# Shaping a minibinder against a Streptomyces DUF4232 protein

The target is a DUF4232 domain-containing protein from Streptomyces, and the starting design is a 66-residue minibinder.

Target sequence: MADFQLVNCGTQPYVLEGYPRLSLRDDRDGPLEVSVEHGSAGITTGTPNLDAAPQRVTLAPGQAAVFGIVWRNLVTDGTVVATTARVLEVEPRPGAPRLSLRLASPVDLGNTGKLGLGPWQPLTR

Starting design: RRYSEELRGKDYLFLILRSDDGSRWFLGIIPMDDPGAPTEEMEFDSFDDLRAFLRDNLGADYEEPQ

This is the structural model for those sequences.
Amino acid sequence: MADFQLVNCGTQPYVLEGYPRLSLRDDRDGPLEVSVEHGSAGITTGTPNLDAAPQRVTLAPGQAAVFGIVWRNLVTDGTVVATTARVLEVEPRPGAPRLSLRLASPVDLGNTGKLGLGPWQPLTR
Amino acid sequence: RRYSEELRGKDYLFLILRSDDGSRWFLGIIPMDDPGAPTEEMEFDSFDDLRAFLRDNLGADYEEPQ
């Protein structure tokens, strides 16, 4: 599980709504076929931040929002090859620049093929 | 440092991630108003190093996220 903070270091309000867009890539910058699902229900239980209802978060200068992701490093039956993501692309809202994060600690999905994604939430003081 | 002069006085978003084992910190810098501008990505061995970077190069003092 990982939590991301987005901080408004500008001089104007920044509006977030719903969920960021995510995609995953391997260590050769190849796209990974991973089902990004909203919430944690298909992945695990007991992650209330990921299971929150989507909301609109307006960040004044200096304020932050958070979102989380959850996955399981689990290899189950059969012939499906395990996948490991090395790059996470994050688009904070539609039309915003994408950030390509090359992760030092890769996201190892095993062969589950799915990732749980939480909505934007305001960071409480 | 390639970021220090270019980043001061501009509007940016910072995406901050702690590695799953807690040993590394990731900083992404996203321009707010220029969809064609490049993003920048950096890694640090500690939050203290990340915080020092923000303070020294961007004039920002940011508390460690939980």

All structures and outcomes here are computed predictions rather than measurements, so real binding may differ.

The binder's first strand pairs with a target strand, with backbone hydrogen bonds joining binder Tyr12, Phe14 and Ile16 to target Cys9, Val7 and Gln5. Binder Leu15 sits among the target's hydrophobic Phe4, Leu6, Val90, Leu99 and Leu101. The second and third strands also reach target Leu99, while the binder's tail lies over target Gln5 and Val7. Each variant is built on and compared with the baseline, the best design so far.

## The binder's sheet and adjoining loops

Q: What do Tyr12His and Leu13Ile in the first strand do together with Asp34Val in a loop?

A: Predicted affinity decreases. In the baseline, binder Tyr12 pairs with target Cys9, Leu13 rests against target Leu6, Asn8 and Tyr14, and Asp34 grazes target Pro97. The variant cannot be placed reliably, and no single replacement can be blamed.

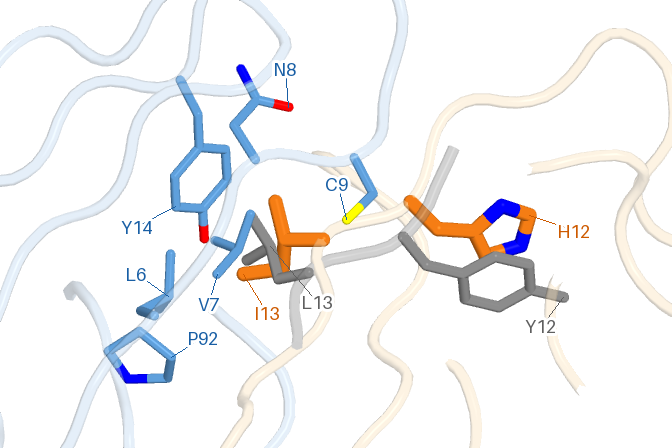
Leu13Ile and Tyr12His, with old side chains in gray, new ones in orange, and target residues including Leu6, Cys9 and Tyr14 in blue. Only one of the repeated predictions is pictured each time, with dashes for its possible hydrogen bonds; the text counts only contacts that most of the models share.

Q: How does Glu40Tyr in the third strand fare?

A: It is computed to be favorable and joins the baseline. Both side chains only brush target Leu99, so direct contacts do not explain the gain, although binder Ile30 now reaches target Pro92.

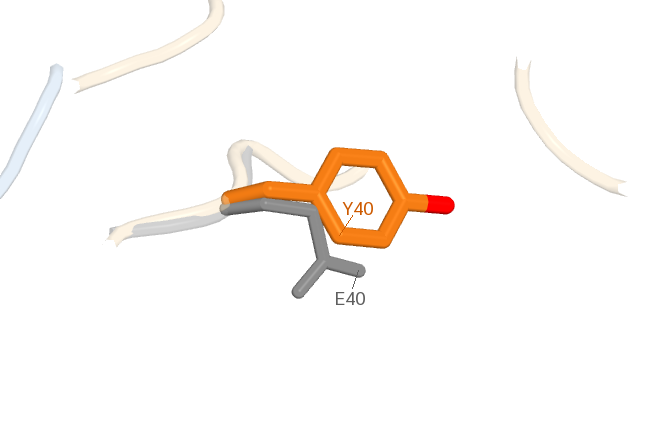
Glu40Tyr, with no target residue near enough to be drawn.

Q: What about Thr39Ile, in the loop next door?

A: This variant is inferior by the score. Threonine lies against target Leu99, whereas isoleucine only skims it and target Arg98. Binder Ile30 also loses target Pro92, and the looser packing may outweigh a new backbone bond between binder Tyr12 and target Gly10.

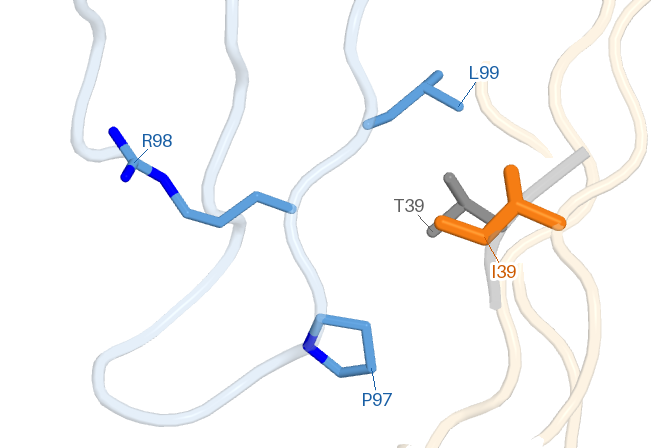
Thr39Ile beside target Pro97, Arg98 and Leu99.

Q: What follows from Gly28Tyr in the second strand?

A: It is predicted to destabilize the complex. The glycine makes only glancing contact with target Leu99, and with tyrosine no dependable binding arrangement emerges. There may be too little room here for a ring.

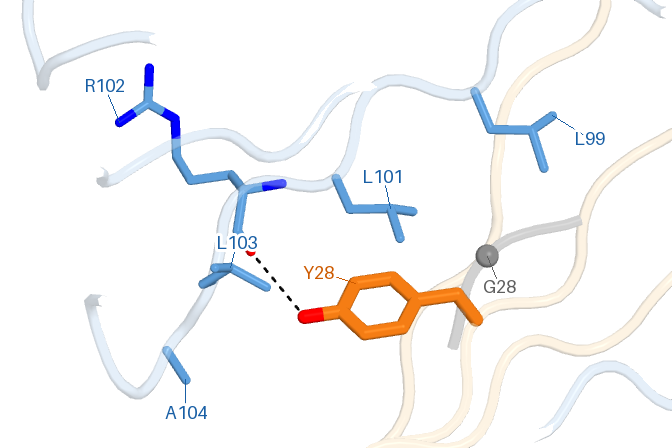
Gly28Tyr with target Leu99, Leu101 and Leu103.

## Along the paired strands

Q: How does Leu15Arg, in the middle of the first strand, compare?

A: Predicted affinity decreases sharply. Leucine nestles among target Phe4, Leu6, Val90 and Leu99, while the arginine variant has no trustworthy placement. Burying a charge in this nonpolar patch probably costs hydration with little in return.

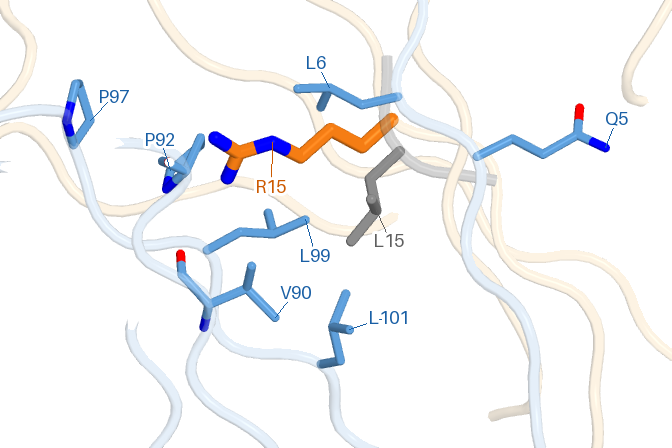
Leu15Arg laid onto the earlier design's pose, near target Leu6, Val90, Leu99 and Leu101.

Q: What does Leu13Pro do in the same strand?

A: It is computed to be highly unfavorable. Leucine touches target Leu6 and Tyr14, and with proline the binder's position becomes uncertain. Proline lacks an amide hydrogen and restricts the backbone, so it may distort the pairing strand as well as remove packing.

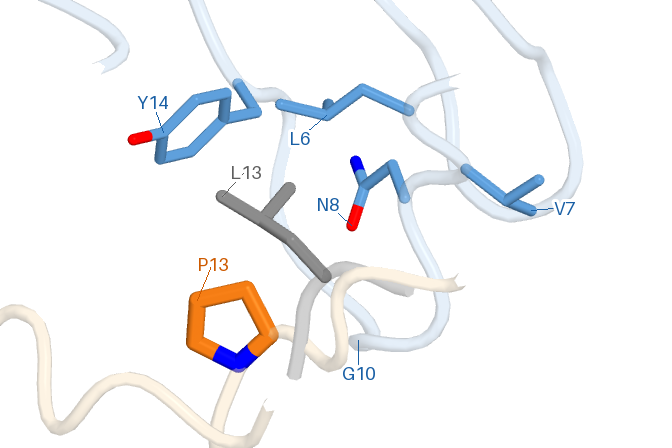
Leu13Pro with target Leu6, Asn8 and Tyr14.

Q: What happens when the loop replacements Asp11Asn and Ala60Met accompany Glu41His in the third strand?

A: The combination is inferior by the score. Beforehand, binder Asp11 hydrogen-bonds to target Thr11, Glu41 lies along target Leu99 and Ser100, and Ala60 just reaches target Cys9. The new complex is too uncertain to read, leaving each replacement's share unknown.

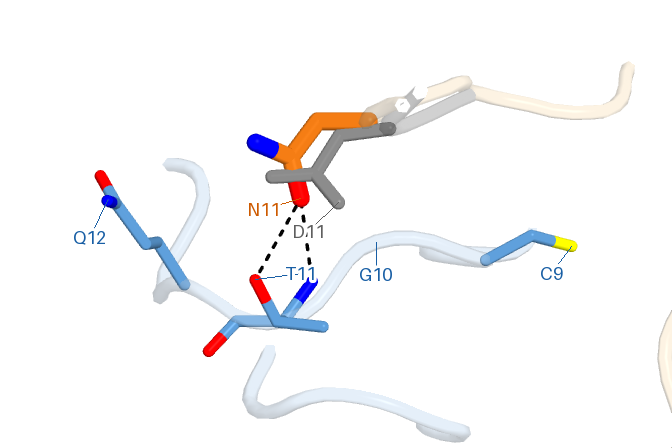
Asp11Asn near target Gly10, Thr11 and Gln12.

Q: What is the effect of Phe14Val in the first strand?

A: Predicted affinity increases greatly, and valine is carried forward. It keeps the backbone bond to target Val7 and the contact with target Cys9, giving up the ring's packing against Val7. Binder Tyr12 gains a backbone bond to target Gly10, while binder Pro31 and Ala60 meet target Pro97 and Cys9, respectively. A smaller, strand-favoring side chain plausibly lets the surfaces settle closer.

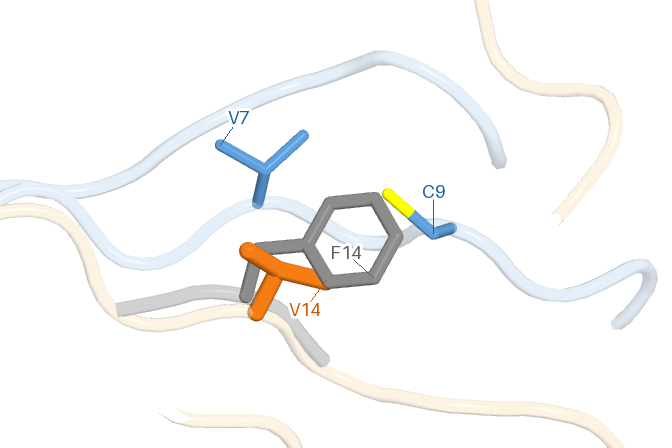
Phe14Val beside target Val7 and Cys9.

Q: And Ile16Ser, further along that strand?

A: It is predicted to destabilize the complex strongly. The backbone bond to target Gln5 survives, and binder Tyr62 gains packing there. However, binder Ala60, Tyr62 and Glu63 lose their respective contacts with target Cys9, Ala64 and Arg125. Isoleucine's hydrophobic bulk may help hold the tail in place.

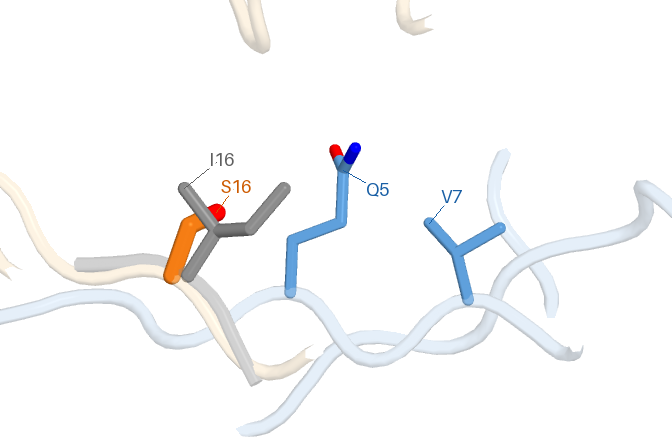
Ile16Ser with target Gln5 and Val7.

## The sheet's flanks and loops

Q: How does Ile30Met in the second strand perform?

A: Predicted affinity is essentially unchanged, so isoleucine stays. Methionine retains target Pro92, Pro97 and Leu99 and adds Arg98. Gains elsewhere, such as binder Leu17 against target Leu101, appear to be offset by losses, including binder Tyr12's bond to target Gly10.

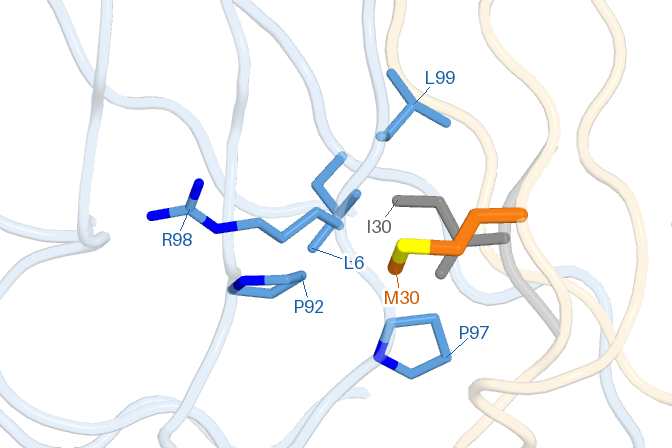
Ile30Met among target Pro92, Pro97, Arg98 and Leu99.

Q: What comes of combining Tyr12Gly and Val14Ala in the first strand with Met32Arg in a loop?

A: The result is far inferior by the score. Both strand positions keep their backbone bonds, but alanine loses valine's contact with target Cys9, and arginine gives up methionine's hold on target Asn8 and Tyr14. Glycine may also loosen the strand, though these effects cannot be separated.

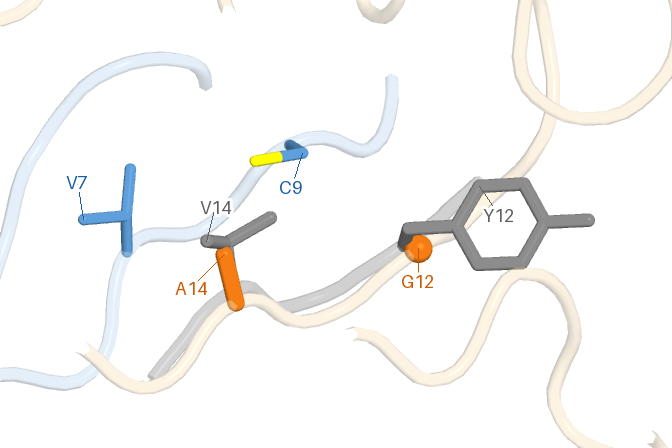
Tyr12Gly and Val14Ala with target Val7 and Cys9.

Q: What does Asp20Asn do in the loop after the first strand?

A: It is computed to be about neutral and is not kept. Aspartate rests on target Ser105, whereas asparagine only brushes target Trp71 and Ser105. The charge seems to matter little in this baseline.

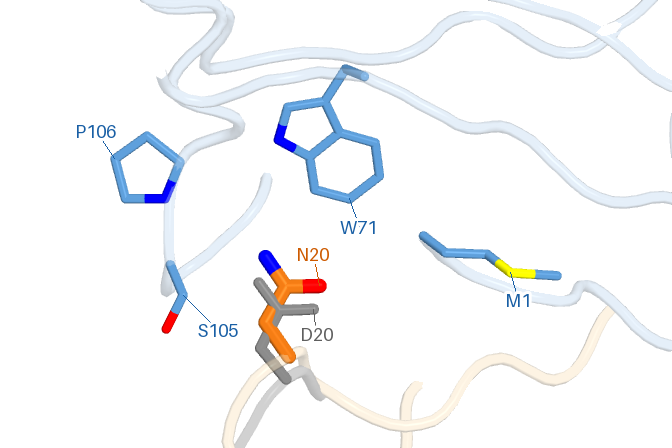
Asp20Asn near target Trp71, Ser105 and Pro106.

Q: What about Asp11Leu, in the loop before that strand?

A: Predicted affinity decreases steeply. Aspartate fits against target Gly10 and Thr11, hydrogen-bonding to the threonine's backbone and side chain. Leucine's side chain cannot form such bonds, which may be why the variant finds no reliable position.

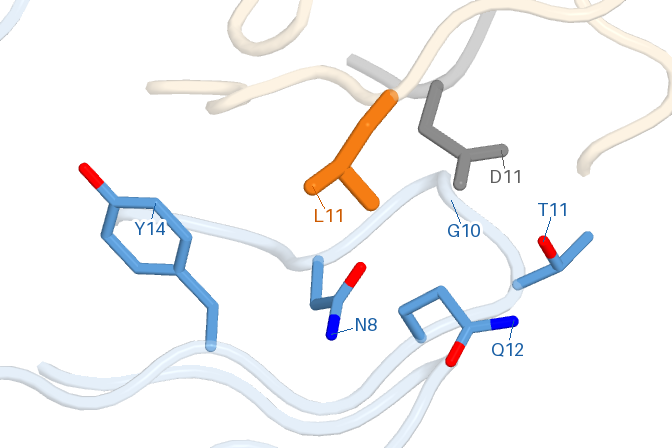
Asp11Leu laid onto the earlier design's pose, with target Gly10, Thr11 and Gln12.

## The tail and the first strand

Q: How does Leu17Thr in the first strand fare with Tyr62Ile and Pro65Val in the tail?

A: The set is computed to be unfavorable. Threonine keeps target Phe4 and adds a hydrogen bond to the backbone of target Asp3. The tail still touches target Val7 and Leu123 but loses contacts with Gln5, Ala64 and Arg125, which may outweigh that gain.

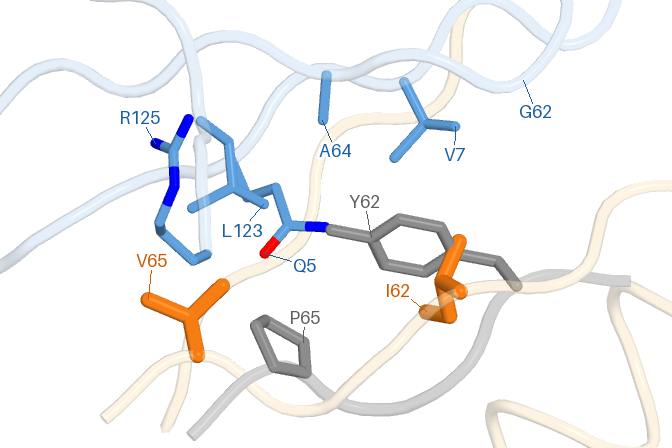
Tyr62Ile and Pro65Val with target Gln5, Val7, Ala64 and Leu123.

Q: What do Leu13Tyr, Thr39Phe and Glu63Thr do across strand, loop and tail?

A: They are predicted to destabilize the complex severely. The binder shifts: its new tyrosine leaves target Leu6, lies against target Gln12 and Tyr14, and hydrogen-bonds to target Arg93. The phenylalanine adds target Pro97, but binder position 63 loses its backbone bond to target Arg125, and binder Leu15 loses target Phe4. The added bulk may displace the central strand.

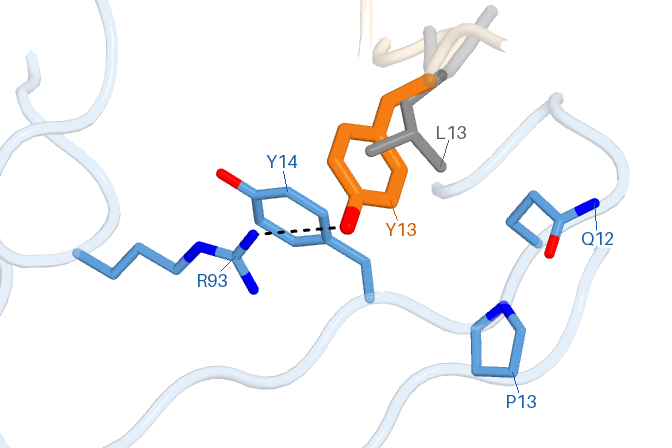
Leu13Tyr, with the old binder laid onto the new pose, near target Gln12, Tyr14 and Arg93.

Q: What happens with Val14Asp in the first strand plus Asp11Leu and Asp34Tyr in loops?

A: This is computed to be very unfavorable. The original residues meet target Cys9, Thr11 and, faintly, Pro97, respectively, and the variant yields no credible arrangement. Asp11Leu alone already carries a large predicted cost, so little can be concluded about the other two.

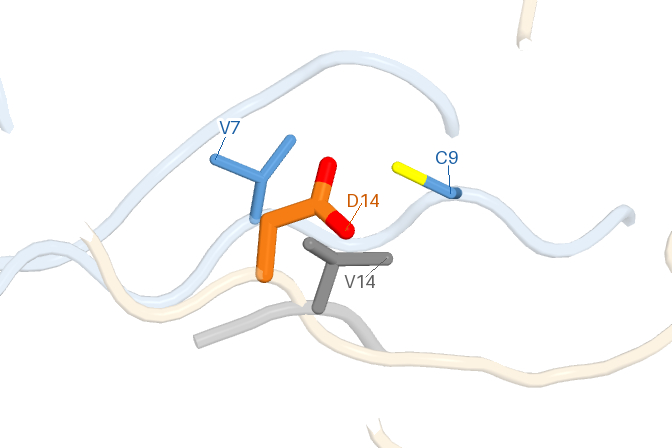
Val14Asp beside target Val7 and Cys9.

Q: How do Val14Ala and Ile30Val in the sheet combine with Tyr62Phe in the tail?

A: The variant is superior by the score, and all three enter the baseline. Alanine keeps the backbone bond to target Val7 but releases Cys9, and valine keeps target Pro97 and Leu99 but releases Pro92. Phenylalanine trades tyrosine's hydrogen bond to target Gln5 for contact with target Leu123, while staying on Val7 and Ala64. Binder Asp20 and Thr39 gain hydrogen bonds to target Ser105 and Ser100, respectively. The overall fit may improve, but no replacement can be credited alone.

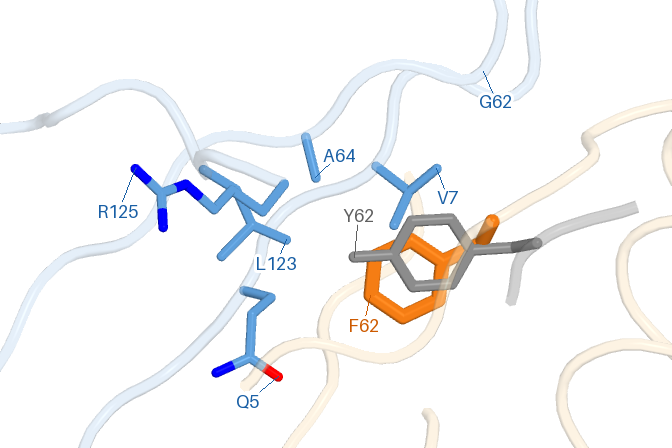
Tyr62Phe with target Gln5, Val7, Ala64 and Leu123.

Q: What is the effect of Pro65Asp in the tail?

A: Predicted affinity decreases. Proline leans on target Leu123, whereas aspartate hardly reaches target Arg125. That marginal meeting of opposite charges apparently cannot repay the lost nonpolar contact, even though binder Leu15 regains target Leu6.

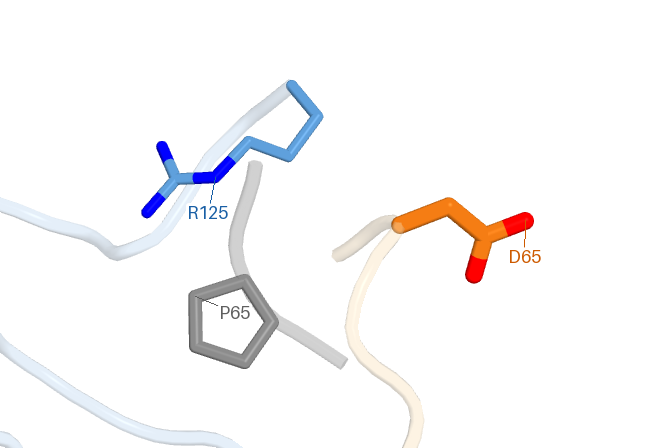
Pro65Asp, with the old binder laid onto the new pose, near target Arg125.

Q: How does Ala14Tyr in the first strand compare?

A: It is far inferior by the score. Alanine pairs through its backbone with target Val7, while the tyrosine variant cannot be positioned with confidence. Together with Phe14Val, this suggests that an aromatic ring crowds the site.

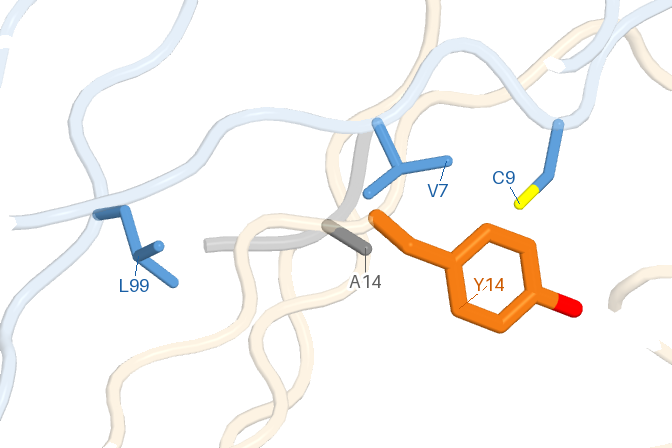
Ala14Tyr near target Val7, Cys9 and Leu99.

## The whole interface

The best design carries Phe14Ala, Ile30Val, Glu40Tyr and Tyr62Phe. It is far superior to the start by the score, and its interface is predicted with confidence.

Final design: RRYSEELRGKDYLALILRSDDGSRWFLGIVPMDDPGAPTYEMEFDSFDDLRAFLRDNLGADFEEPQ

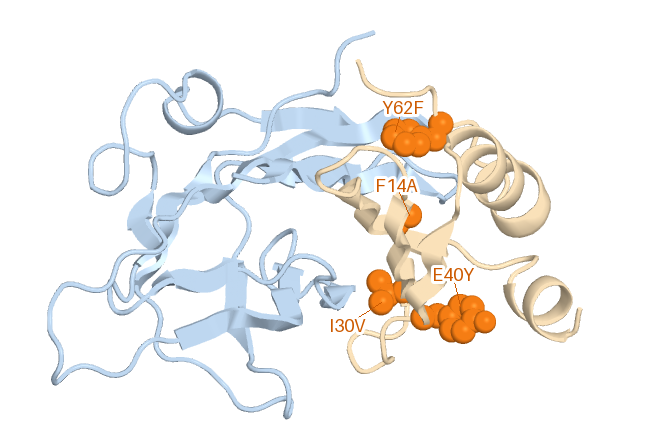
The final complex, with the target in pale blue, the binder in pale orange, and side chains that differ from the start as orange spheres.

The predictions favor a binder strand whose positions 12, 14 and 16 pair with target Cys9, Val7 and Gln5. Along it, they prefer aspartate at 11 to hydrogen-bond with target Thr11, leucines at 13 and 15 for the hydrophobic surface around target Leu6 and Leu99, a small nonpolar residue at 14, and isoleucine over serine at 16.

Around that strand, they favor an aliphatic residue at binder position 30 against target Pro97 and Leu99, threonine at 39 and, for unclear reasons, tyrosine at 40. The preferred tail places an aromatic ring at 62 over target Val7 and Ala64, and proline at 65 against target Leu123. The predictions argue against losing the polar group at binder position 11, placing proline at 13, burying a charge at 15, or putting a bulky ring at 14 or 28.